User: The target is bacterial SsrA-binding protein, and the binder is a nanobody.

Target: MKVITKNRAAFHDYAIEKEYEAGLVLQGCEVKSIKTSHVNIKDSIIILDNRELWIVGMDVPLYEKTSYVLVPGYQPKGRRKILVNKKELAKLSAALDVSGTILLPLELFISKRGRIKIKLGVARLMRKVEKKQILKEKDVKRQMDREIKGMKNI

Starting binder: QVQLVESGGGVVQPGRSLRLSCAASGFTVRNFLWGWYRQAPGKQRELVAYIIPESDIVRYADSVKGRFTISRDNSKNTMYLQMNSLKPEDTAVYYCARYNGGRNPNNYWGQGTQVTVSS

Where do they meet?

Expert: The site spans target strands around Ile45 and Ile102, a helix carrying Asp97, and neighbouring loops. Numbering is sequential along each chain, not by antibody convention. All structures and binding outcomes here are computed, not measured.

User: Would F32D with L33M help or hurt the interaction?

Expert: Hurt, and badly, the predictions say. In CDR1, Phe32 rests against target Ser99, and Leu33 against target Ile45. The variant has no reliable placement, so its contacts are unknown. The starting design remains the current lead.

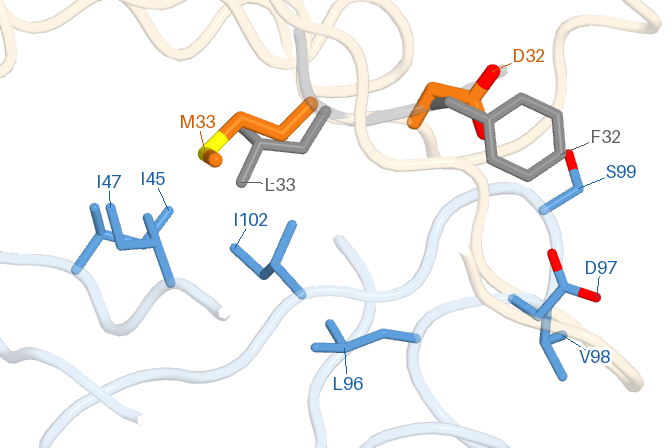
F32D and L33M overlaid on the earlier pose near target Ile45 and Ser99, with old side chains gray, new ones orange and target residues blue. Throughout, dashed lines are the polar contacts of just the one model drawn; the discussion ignores those that don't recur across predictions.

User: Say whether I57L with G101L hurts or helps.

Expert: It hurts predicted binding greatly. Binder Ile57 meets target Leu125, while Gly101 in CDR3 skims the target helix. Leucine may crowd that helix, but the variant's pose is uncertain.

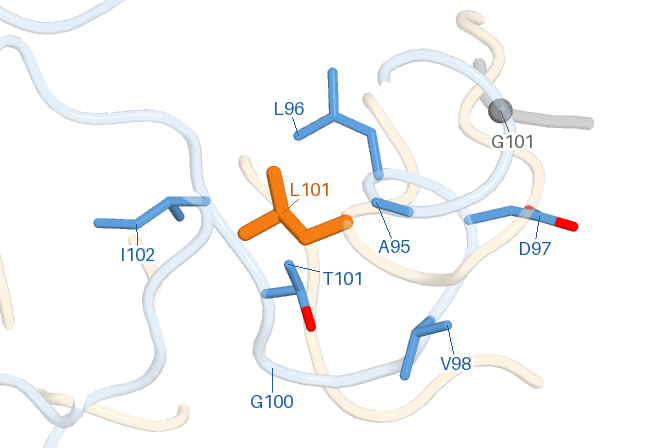
G101L overlaid on the earlier pose, near target Leu96 and Asp97.

User: What would you anticipate from W34M with P105L?

Expert: An improvement in predicted binding. Binder Leu105 keeps proline's backbone hydrogen bond to target Arg51 and trades contact with target Leu48 for Leu89. Its longer hydrophobic side chain plausibly suits the helix. Binder residue 34 makes no lasting contact either way, though it could contribute indirectly. This becomes the current lead.

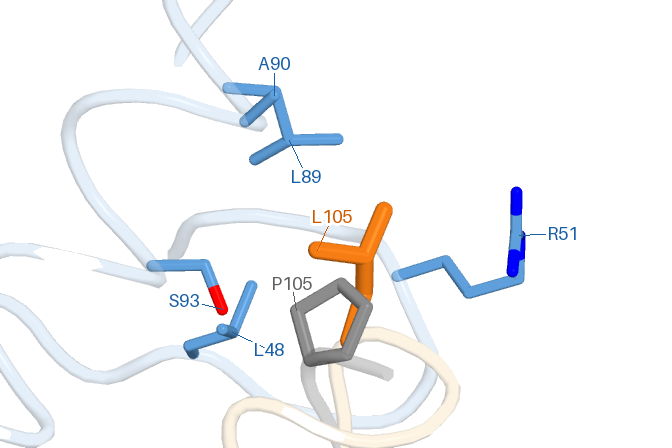
P105L beside target Leu48, Arg51 and Leu89.

User: With R59N and L105A, does the binder become less sticky?

Expert: Yes, it is predicted to. Binder residue 59 exchanges its salt bridge with target Asp43 for a hydrogen bond to that residue's backbone. Binder Ala105 still holds target Arg51 but no longer reaches Leu89. Either loss could matter.

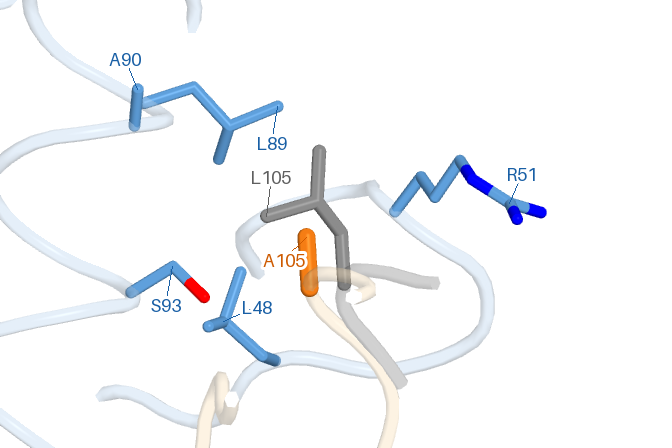
L105A near target Arg51 and Leu89.

User: Is binding worse or better with P53T and G101S?

Expert: Far worse, as modelled. Binder Pro53 nestles against target Gly100 and Ile102, and binder Gly101 lies by the helix. Both replacements could alter loop shape, but no dependable pose emerges to explain the result.

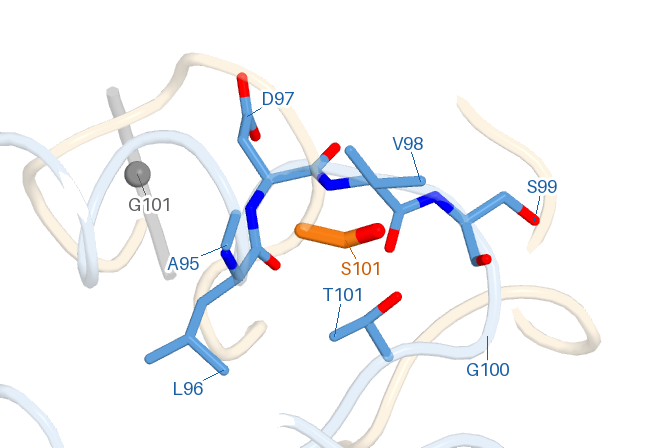
G101S overlaid on the earlier pose, near target Leu96 and Asp97.

User: Would N31D with N104S help or hurt?

Expert: Hurt, by a large predicted margin. Binder Asp31 keeps the backbone bond to target Gly100 and adds contact with Ser99, while binder residue 104 still only grazes target Arg51. These contacts do not explain the drop.

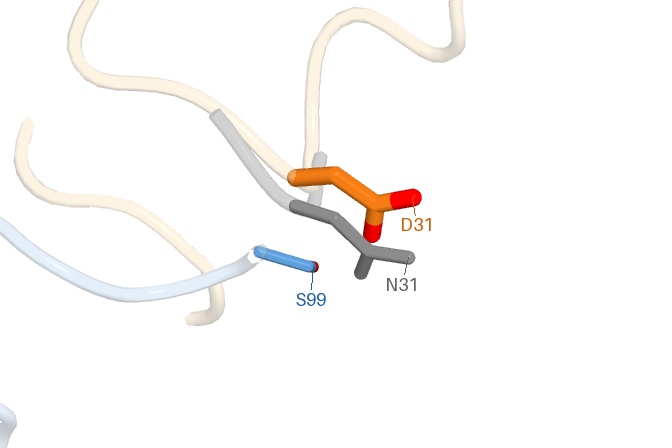
N31D beside target Ser99.

User: Say whether I52V with N100V hurts or helps.

Expert: It hurts computed binding. The shorter binder Val52 loses isoleucine's contact with target Ile102. Binder Val100, lacking asparagine's amide, loses the hydrogen bond to target Leu96's backbone. The salt bridge from binder Arg98 to target Asp97 also disappears, and new framework contacts apparently do not compensate.

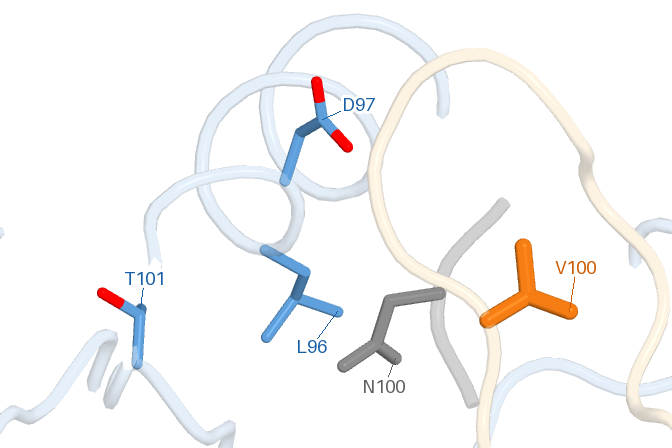
N100V near target Leu96 and Asp97.

User: What would you anticipate from E54W with N107D?

Expert: A steep decline in predicted binding. Binder Glu54 only brushes the target, while Asn107 hydrogen-bonds to target Leu48's backbone. Added bulk or a lost hydrogen-bond donor might be responsible, but the variant cannot be placed reliably.

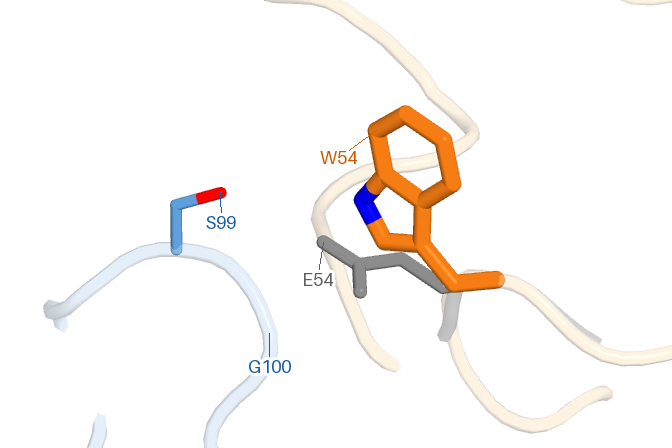
E54W overlaid on the earlier pose, near target Ser99 and Gly100.

User: With N100G and N104D, does the binder become less sticky?

Expert: No, it is predicted to become much stickier. Binder Gly100 gives up asparagine's hydrogen bond and packing with target Leu96, and binder residue 104 stays marginal to target Arg51. Elsewhere, binder Arg45 gains a salt bridge to target Asp49, while binder Leu105 and Asn107 settle against target Ala90 and Leu48, respectively. Glycine may let CDR3 reseat, though this trial isolates neither replacement. Both join the current lead.

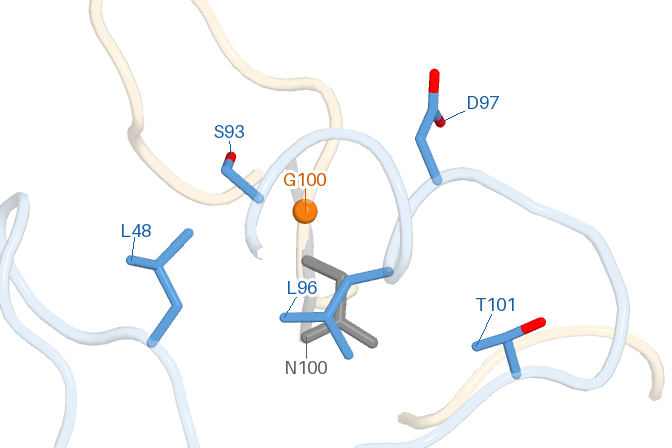
N100G near target Ser93, Leu96 and Asp97.

User: Is binding worse or better with R59K and L105D?

Expert: Worse, in the prediction. Binder Lys59 preserves the salt bridge to target Asp43. Binder Asp105 makes a backbone bond to target Arg51 and touches Leu89 and Ser93, but loses Ala90. Placing a charge against that largely hydrophobic patch may be costly.

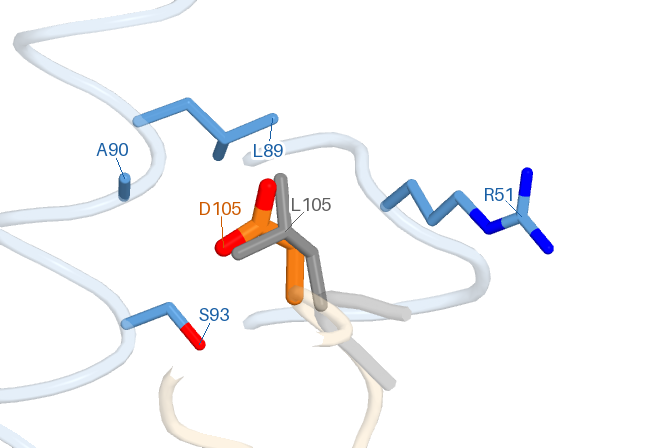
L105D near target Leu89, Ala90 and Ser93.

User: Would E54G with N106T help or hurt?

Expert: Hurt severely, as modelled. Binder residue 54 loses its salt bridge to target Arg127, and binder residue 106 loosens from target Arg51. The pose shifts and framework salt bridges to target Asp49 and Lys77 vanish, suggesting a widespread disturbance.

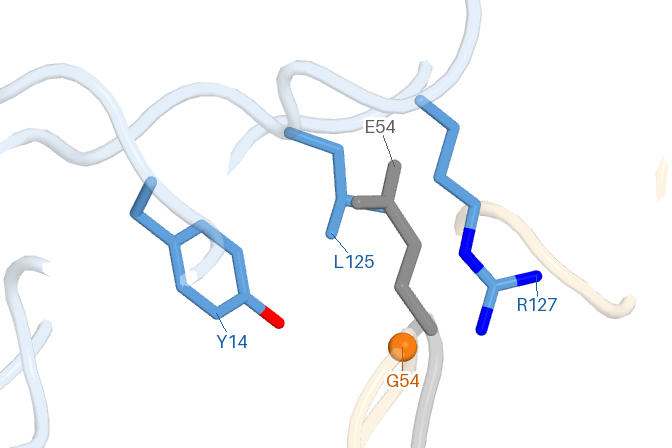
E54G near target Leu125 and Arg127, with the old binder overlaid on the new pose.

User: Say whether R98K with D104Y hurts or helps.

Expert: It hurts predicted binding. Binder Lys98 keeps the positive charge but loses the salt bridge to target Asp97, perhaps for want of arginine's reach. Binder Tyr104, like the aspartate before it, hardly engages target Arg51.

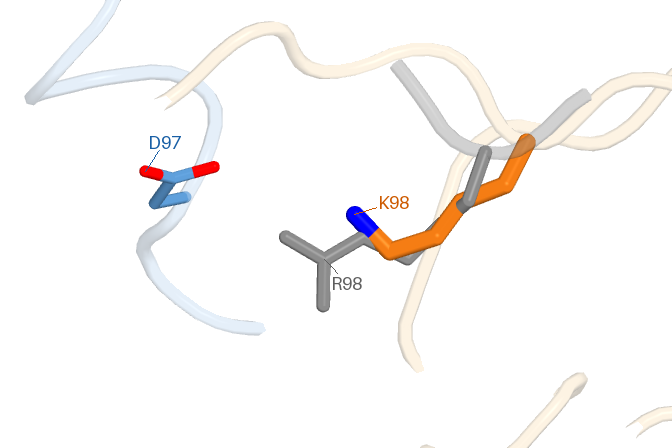
R98K beside target Asp97.

User: What would you anticipate from F32V with R59H?

Expert: A large decline in computed binding. Binder Phe32 lies against target Asp97 and Ser99, whereas the smaller valine finds no stable contact. Binder His59, shorter than arginine and mostly neutral, loses the salt bridge to target Asp43. Both losses may contribute.

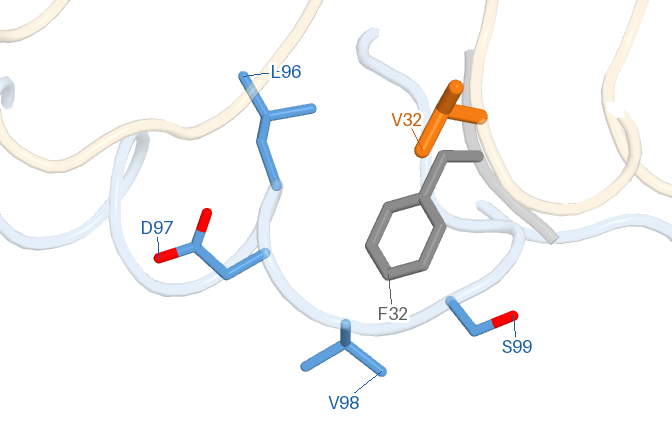
F32V near target Asp97 and Ser99.

User: With N31V and G101N, does the binder become less sticky?

Expert: Yes, far less, by prediction. Binder Val31 loses the backbone bond to target Gly100. Binder Asn101 presses on target Leu96, where glycine only skirted the helix. The pose shifts and binder Phe32 loses its packing, possibly because the added side chain needs room.

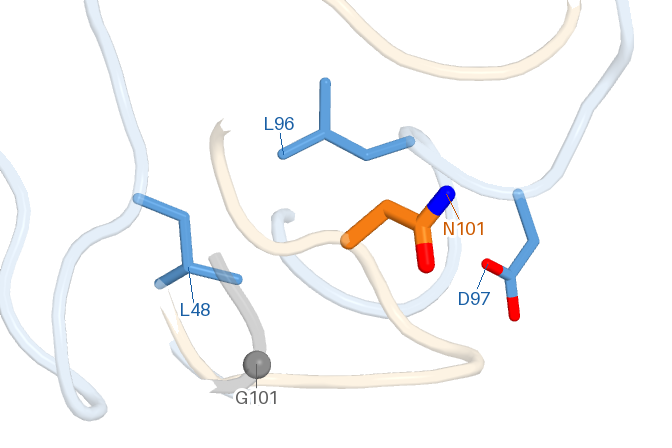
G101N near target Leu96 and Asp97, with the old binder overlaid on the new pose.

User: Is binding worse or better with Y99M and N106Q?

Expert: Neither; predicted binding is about unchanged. Binder Met99 covers target Ile47 as tyrosine does, suggesting that hydrophobic contact suffices there. Binder residue 106 trades packing against target Arg51 for a hydrogen bond to Asn50. The current lead stands.

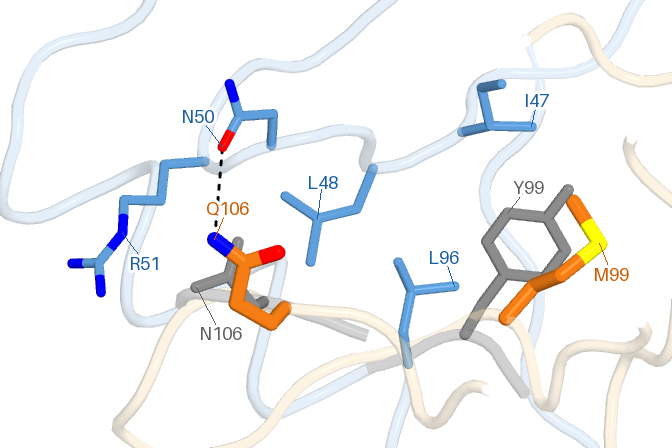
Y99M and N106Q near target Ile47, Asn50 and Arg51.

User: Would N106Q with N107Y help or hurt?

Expert: Hurt greatly, the predictions say. Binder Gln106 slips from target Arg51. Binder Tyr107 lies against target Leu48 and Asp49 but loses asparagine's bond to the Leu48 backbone. Since N106Q is tolerated alongside Y99M, N107Y is the likelier cause, though it is not isolated.

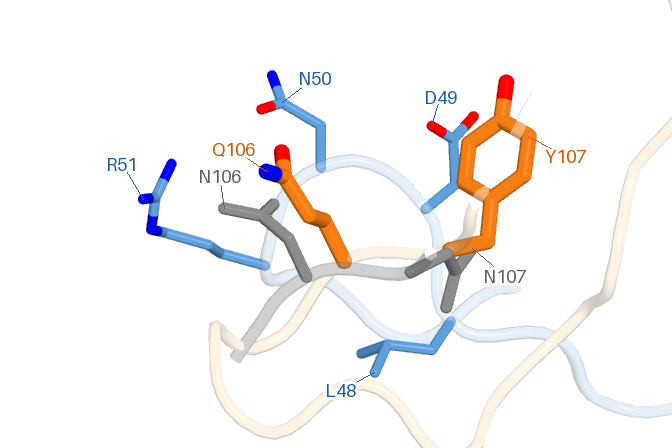
N106Q and N107Y near target Leu48, Asp49 and Arg51.

User: Which design comes out best?

Expert: The one carrying W34M, N100G, N104D and P105L, which is predicted to bind far better than the start.

Final binder: QVQLVESGGGVVQPGRSLRLSCAASGFTVRNFLMGWYRQAPGKQRELVAYIIPESDIVRYADSVKGRFTISRDNSKNTMYLQMNSLKPEDTAVYYCARYGGGRDLNNYWGQGTQVTVSS

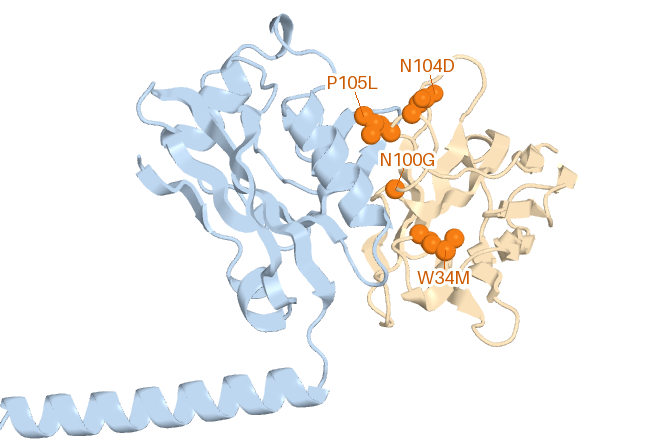
The final complex, with the target pale blue, the binder pale orange and side chains differing from the start as orange spheres.

User: What does this target want from a binder?

Expert: Replacements come in pairs, so individual preferences are inferences. The predictions favor hydrophobic coverage: binder Leu105 against target Leu89 and Ala90, binder Phe32 against target Asp97 and Ser99, and binder Leu33, Ile52 and Pro53 around target Ile102. Either tyrosine or methionine at binder position 99 can cover target Ile47.

They also favor complementary charges, with binder Arg45, Arg59 and Arg98 facing target Asp49, Asp43 and Asp97, and binder Glu54 and Asp62 facing target Arg127 and Lys77. Asparagines at binder positions 31 and 107 go with hydrogen bonds to the target backbone, and glycines at binder positions 100 and 101 appear to suit the helix.

On the binder, the predictions argue against adding a side chain at 101, shrinking or charging 32 or 105, shortening the arginines at 59 and 98, and putting aspartate or tyrosine at 107.